Scientist: The target is the UPF0260 protein RPE_1881 from Rhodopseudomonas palustris, and the binder is a nanobody.

Target sequence: MAAVPKRPSQQQELFWKTKTLEQMSAAEWESLCDGCARCCLEKLECEDTGRIYFTHIGCKMLDAEACGCKDYANRSKKVPDCVRLTPANVRTLSWLPSSCAYRLVAEGRDLYWWHPLVSGDPDTVHEAGVSVRGRVEGLEGEVSDAELEDHIVSWPTLLPKRAKLKKRPA

Starting binder: EVQLVESGGGLVQAGGSLRLSCAASGFTFSYYAMYWYRQAPGKQRVVVASIFRDGFTLYSNSVKGRFTISRDNAKNTVYLQMNSLKPEDTAVYYCARRSTDPYDDELHWGQGTQVTVSS

A model of the two together, with the target as the first chain:
Amino acid sequence: MAAVPKRPSQQQELFWKTKTLEQMSAAEWESLCDGCARCCLEKLECEDTGRIYFTHIGCKMLDAEACGCKDYANRSKKVPDCVRLTPANVRTLSWLPSSCAYRLVAEGRDLYWWHPLVSGDPDTVHEAGVSVRGRVEGLEGEVSDAELEDHIVSWPTLLPKRAKLKKRPA
Amino acid sequence: EVQLVESGGGLVQAGGSLRLSCAASGFTFSYYAMYWYRQAPGKQRVVVASIFRDGFTLYSNSVKGRFTISRDNAKNTVYLQMNSLKPEDTAVYYCARRSTDPYDDELHWGQGTQVTVSS
């Protein structure tokens, strides 16, 4: 998970509206992560339909309170199937939540008010109820593969009402 | 005002080809992913192809290998080359762009163009 940026400076205000994904600097690219950690939840694929279902079970490297990877630098070594988001692959990851900034920007869409680049506050993703904080019920290795189906939940594909308001509540 | 105008539909025999065009105006075309949807009689409108700002493409399984989406940013136009057409491809085809407003899930649609594939 990329570091959460401070309130955007003037030079960063519109890059997600005006640049293609490939035109972004590494710092701009990493700043798109809202810190929600929904992508770090374990997922199941329906064999018949290919539909992806989220669970409330986190990746073994997930720090559920911080909503970040315990060892971001080495995540690919410790979780071999962890996908590092790049401009080249982000459009092919059909399981990305519709709220994910990488998906929104790839589709030419604006960011929500609670995104740190918009609010200037890394905690607004949690305030809006978007992150996994307080909602992870276990980690990979604590739940058998056979039990994982019992942990399917719908909330990672949805947004709470307060996240759908067009501006930060006063 | 966002406008999307589809053309190129018609009647074609199975195994034939058609090329659809969608002329876009009223927005900065190169900034947006563009989509082709289709709606068969009595069915829901479904996406068949997507093309992202950088030219990357995605296809539904039903058209993969037969249809090719492309875009010309200089002409503000998105295309759908449809080859090896089947009767099951009969539908109204719509060009679409998604709203920039993440709070609004509505798509901007063209008027549609009818494609009819005879057996």
């Amino acid at each position: 998970m990329a570091a959460v940026p401070k309130r955007p400076s003037q030079q960063q205000e519109l890059f997600w509206k005006t640049k293609t994904l490939e035109q972004m600097s590494a710092a701009e690219w990493e700043s798109l992560c809202d810190g929600c950690a929904r992508c770090c939840l374990e997922k199941l694929e329906c064999e018949d339909t290919g539909r992806i279902y989220f669970t409330h079970i986190g990746c073994k490297m997930l720090d559920a309170e911080a909503c970040g990877c315990k060892d971001y630098a080495n995540r690919s070594k410790k979780v071999p199937d962890c996908v590092r988001l790049t401009p080249a692959n982000v459009r092919t990851l059909s399981w990305l939540p519709s709220s994910c900034a990488y998906r929104l920007v790839a589709e030419g869409r604006d960011l929500y008010w609670w995104h740190p680049l918009v609010s200037g506050d890394p905690d607004t993703v949690h305030e809006a109820g978007v992150s996994v904080r307080g909602r992870v019920e276990g980690l990979e290795g604590e739940v058998s593969d056979a039990e994982l189906e019992d942990h399917i939940v719908s909330w990672p594909t949805l947004l709470p009402k307060r996240a759908k308001l067009k501006k930060r509540p006063a | 005002e966002v406008q999307l105008v589809e053309s190129g539909g018609g009647l074609v025999q199975a195994g034939g080809s058609l090329r659809l065009s969608c002329a876009a105006s009223g927005f900065t075309f190169s900034y947006y992913a563009m989509y082709w949807y289709r709606q068969a009689p009595g069915k829901q409108r479904v996406v068949v192809a997507s093309i992202f700002r950088d030219g990357f493409t995605l296809y539904s399984n039903s058209v993969k290998g037969r249809f090719t989406i492309s875009r010309d940013n200089a002409k503000n136009t998105v295309y759908l080359q449809m080859n090896s057409l089947k009767p099951e491809d009969t539908a109204v085809y719509y060009c679409a762009r998604r709203s920039t407003d993440p709070y609004d899930d509505e798509l901007h649609w063209g008027q549609g163009t009818q494609v009819t594939v005879s057996s």

Where is the site?

Colleague: It centers on the target's E107 to Y112, where a helix runs into a loop, and extends to patches around K19, R91 and K166. Numbering is sequential along each chain, with no antibody scheme. All structures and binding effects here come from prediction, and none from experiment.

Scientist: What does F52Y/R98P/Y103E do to the starting binder?

Colleague: It is predicted to be severely damaging. Originally, binder F52 rests on target R91, binder R98 on target R109, and binder Y103 on target Y112, W113 and K164 to K166. The variant cannot be placed reliably, and no single edit can be blamed.

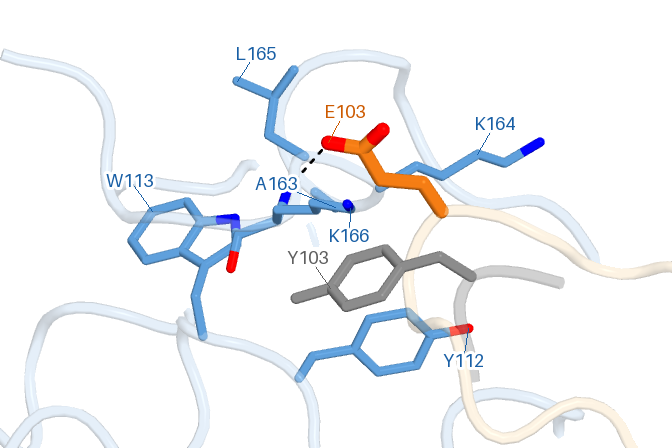
Y103E near target Y112 and K164, with the old side chain gray, the new one orange and target residues blue. In every panel, a dashed line is a polar contact in that particular model; the text goes by what most predictions agree on, which may be fewer bonds.

Scientist: And Y32F, in CDR1?

Colleague: It is predicted to be tolerated, without a gain, so the start remains the running best. Without its hydroxyl, the ring settles against target G108, which it previously grazed, while binder D105 loses its salt bridge to target R109.

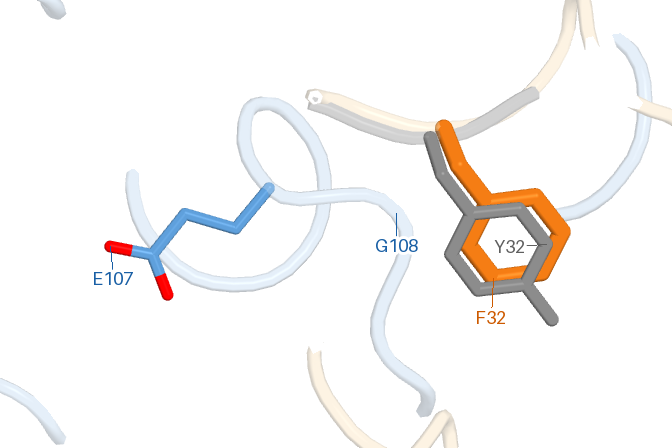
Y32F beside target E107 and G108.

Scientist: What about F52Y/R98Y/P102D?

Colleague: The calculation strongly disfavors it. Binder P102 normally lies against target D110 and Y112, with a backbone hydrogen bond to the latter. An aspartate might repel D110, but no dependable pose emerges to check that.

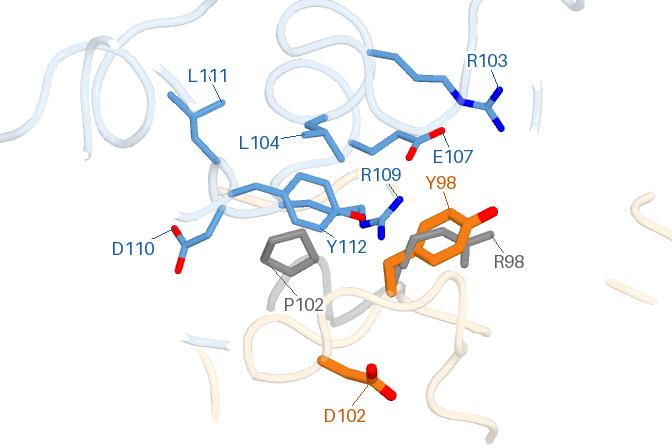
R98Y and P102D with target R109, D110 and Y112.

Scientist: How does Y31S fare?

Colleague: Affinity is expected to stay about level, and the edit is not kept. The tyrosine only brushes target K17, T18 and G108, and serine still brushes K17 and G108, suggesting a peripheral position.

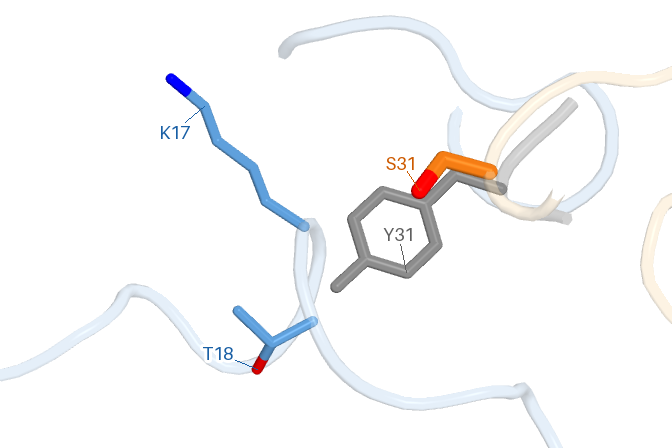
Y31S near target K17 and T18.

Scientist: And R98Y/T100V/P102A, all in CDR3?

Colleague: That is expected to reduce affinity sharply. The original residues follow target R109 to Y112, with binder T100 and target D110 hydrogen-bonded backbone to backbone. The variant has no trustworthy placement. Losing proline may loosen CDR3, though that edit is not isolated.

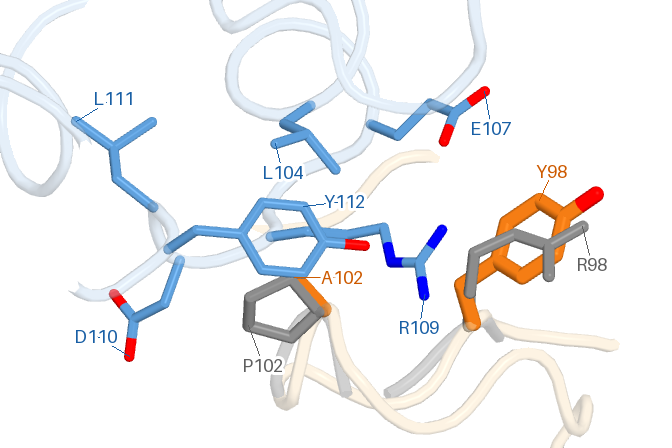
P102A and R98Y with target R109, D110 and Y112.

Scientist: What happens with A33K/T100N/Y103L?

Colleague: It is predicted to be tolerated, but is not carried forward. Binder K33 gains packing against target E107, and binder N100 keeps the backbone bond to target D110. Leucine retains target Y112, K164 and K166 while releasing W113 and L165, so the tyrosine's wider reach seems dispensable.

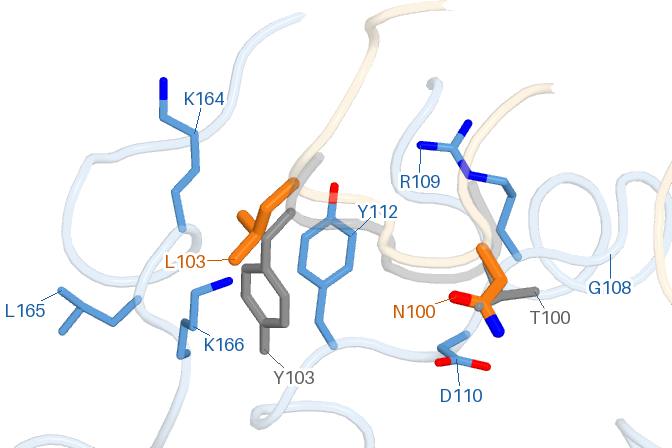
Y103L and T100N near target D110, Y112 and K166.

Scientist: And Y103E alone?

Colleague: The calculation is indifferent, so the start stays. Glutamate hydrogen-bonds to target Y112 and touches K164, giving up the tyrosine's other contacts, while binder Y31 gains contacts with target W16 and K17. This edit alone therefore does not explain the result for F52Y/R98P/Y103E.

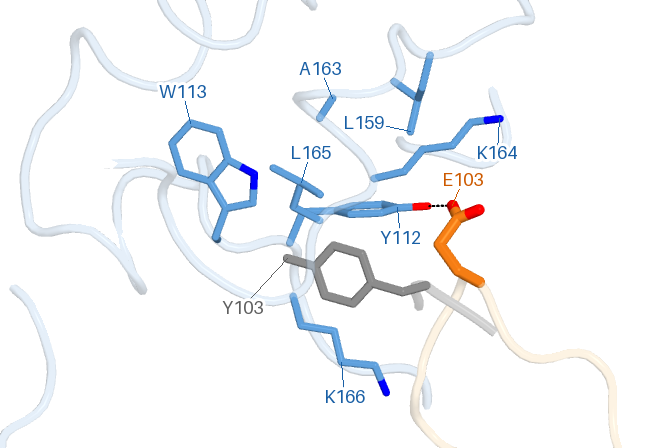
Y103E with target Y112, W113 and K164.

Scientist: What about Y103W?

Colleague: It is predicted to be highly damaging, leaving no credible pose. Tyrosine fits between target Y112 and the K164 stretch and hydrogen-bonds to the backbone of target W113. The bulkier indole plausibly exceeds that space.

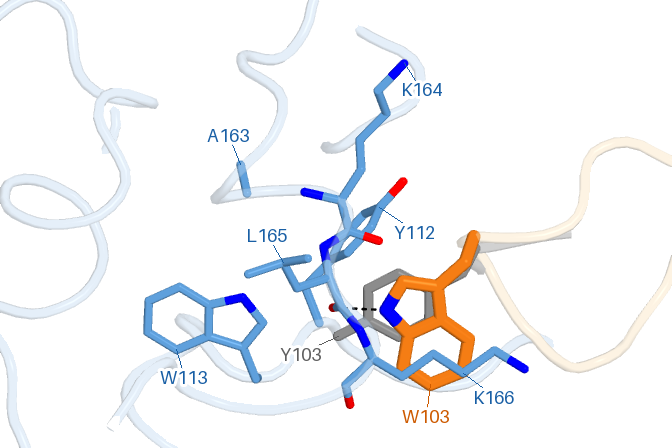
Y103W with target Y112, W113 and K166.

Scientist: How about Y32F/R98Y/S99A?

Colleague: This variant is favored by the calculation and becomes the running best. Binder F32 meets target G108, and binder A99 preserves the backbone bond to target R109. Binder Y98 lies against target E107 and R109, removing a positive charge beside R109. Since Y32F alone is neutral, the CDR3 edits probably contribute, but their shares are unresolved.

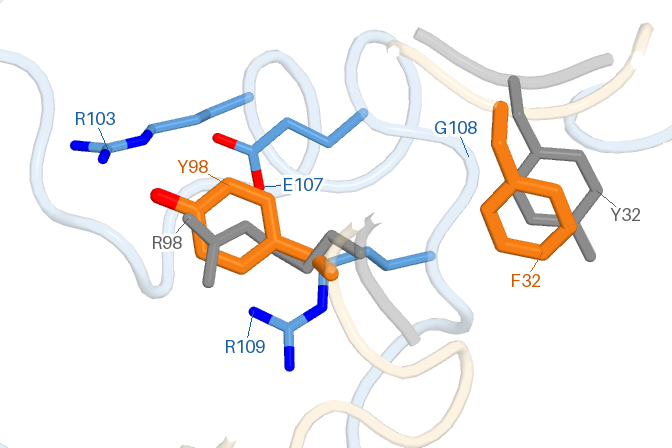
R98Y and Y32F beside target E107, G108 and R109.

Scientist: From there, what does F32Y/A99S/L107I do?

Colleague: It is expected to reduce affinity greatly and is dropped. It undoes the edits facing target G108 and the R109 backbone bond, and alters binder L107, which has no stable target contact. With no reliable pose the cause is unclear, but binder Y98 evidently does not guarantee a gain.

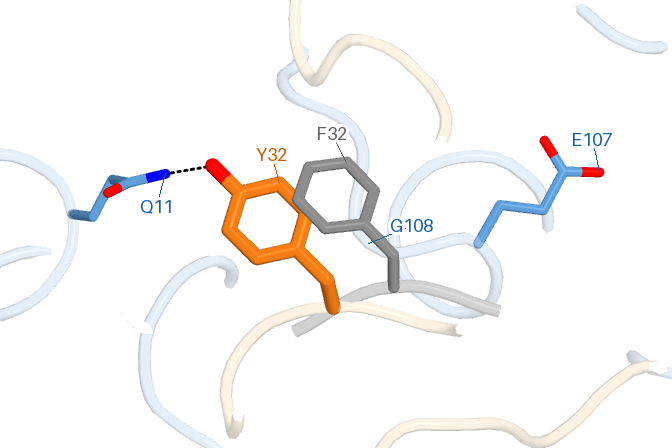
F32Y near target E107 and G108.

Scientist: And F56Q/T100D/Y103E?

Colleague: The calculation heavily disfavors it and finds no convincing placement. It removes ring packing against target R91, T92 and Y112, and introduces an acid at the position facing target D110. Any of these could contribute.

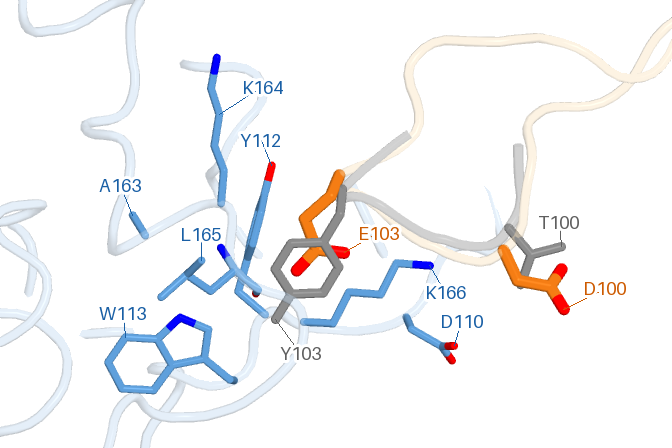
Y103E and T100D with target D110, Y112 and K164.

Scientist: What about Y98K?

Colleague: It is expected to enhance affinity and becomes the running best. Lysine keeps the tyrosine's packing against target E107 and R109 and adds a salt bridge to E107. That pairing apparently outweighs the like charge of nearby target R103.

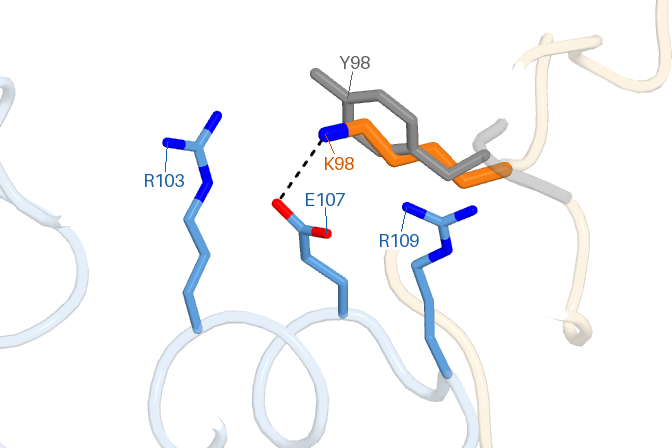
Y98K among target R103, E107 and R109.

Scientist: How does F32W fare?

Colleague: It is predicted to be damaging, so phenylalanine stays. Tryptophan reaches target R109 as well as G108, but binder D101 loses its salt bridge to target K166, and binder Y103 shifts its contacts. The larger ring may disturb how CDR3 sits.

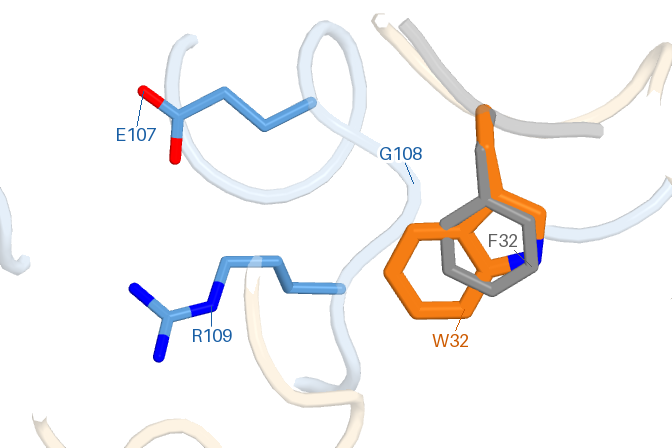
F32W beside target G108 and R109.

Scientist: And F56Y, in CDR2?

Colleague: It is predicted to be neutral and is not adopted. Either ring rests on target R91 and T92, so the hydroxyl seems to add little.

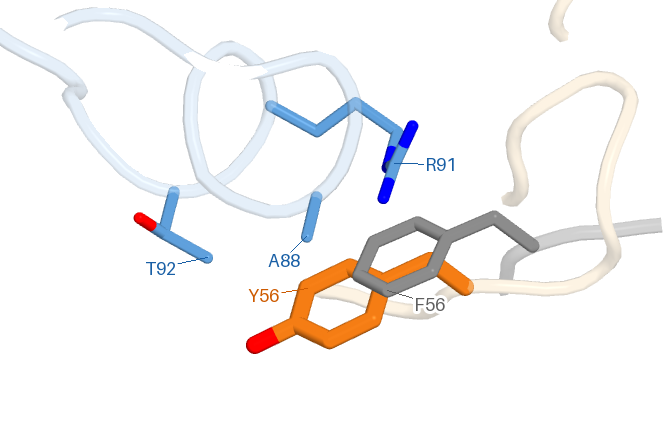
F56Y beside target R91 and T92.

Scientist: What does Y103I do?

Colleague: It is predicted to be slightly advantageous, giving a new running best. Isoleucine holds target Y112, K164 and K166 but lets go of W113 and L165, while binder P102 gains target L104. Leucine makes the same direct contacts in an earlier, neutral variant, so these alone do not explain the small gain.

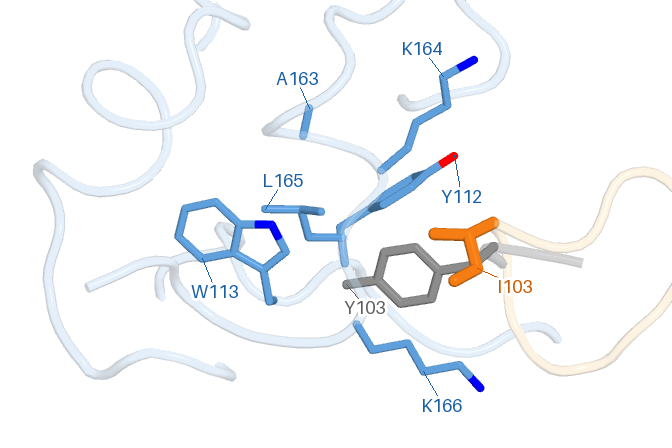
Y103I with target Y112, K164 and K166.

Scientist: And K98R?

Colleague: The calculation mildly disfavors it, so lysine stays. Both residues form the salt bridge to target E107 and sit near target R103 and R109. However, binder A33 loses its backbone hydrogen bond to target E107, suggesting that arginine's larger head fits less comfortably despite its equal charge.

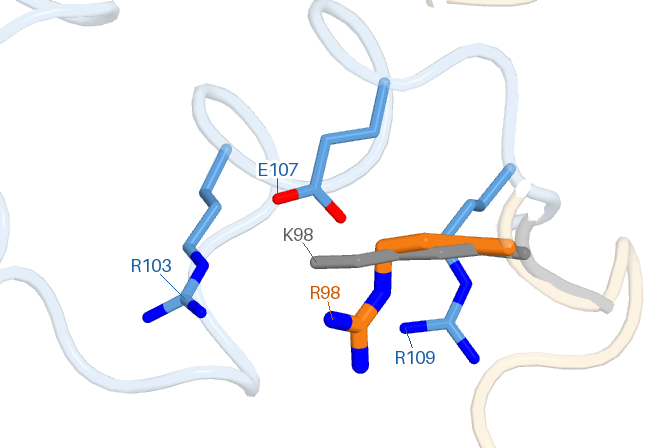
K98R among target R103, E107 and R109.

Scientist: Which design is best overall?

Colleague: The one carrying Y32F/R98K/S99A/Y103I. The calculation favors it by a wide margin over the start, with moderate confidence in its interface.

Final sequence: EVQLVESGGGLVQAGGSLRLSCAASGFTFSYFAMYWYRQAPGKQRVVVASIFRDGFTLYSNSVKGRFTISRDNAKNTVYLQMNSLKPEDTAVYYCARKATDPIDDELHWGQGTQVTVSS

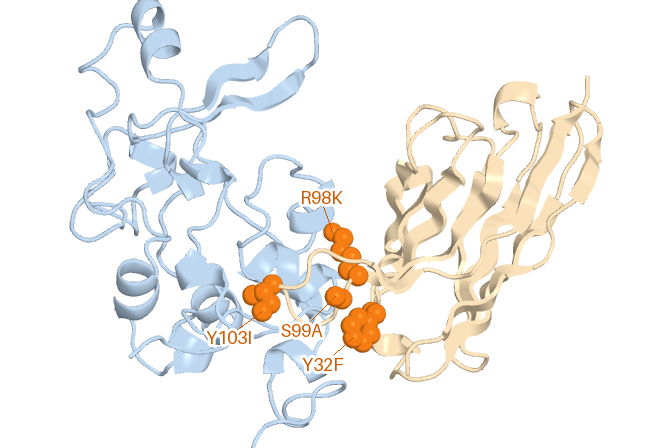
The final complex, with the target pale blue, the binder pale orange and side chains that differ from the start as orange spheres.

Scientist: So what does this target want from a binder?

Colleague: The predictions favor a CDR3 whose backbone hydrogen-bonds to target R109, D110 and Y112, through binder A99 to P102 and D104. At binder position 98 they prefer lysine, paired with target E107. At position 103 several side chains serve, with isoleucine slightly ahead of tyrosine against target Y112, K164 and K166. A phenyl-sized ring suits position 32, beside target G108. In CDR2, the favored design keeps aromatic F52 and F56 against target R91, with binder D54 supplying a salt bridge.

The predictions argue against tryptophan at binder positions 32 and 103. They also suggest caution about replacing binder F52 or P102, or removing the ring at 56, although that evidence comes only from combined edits.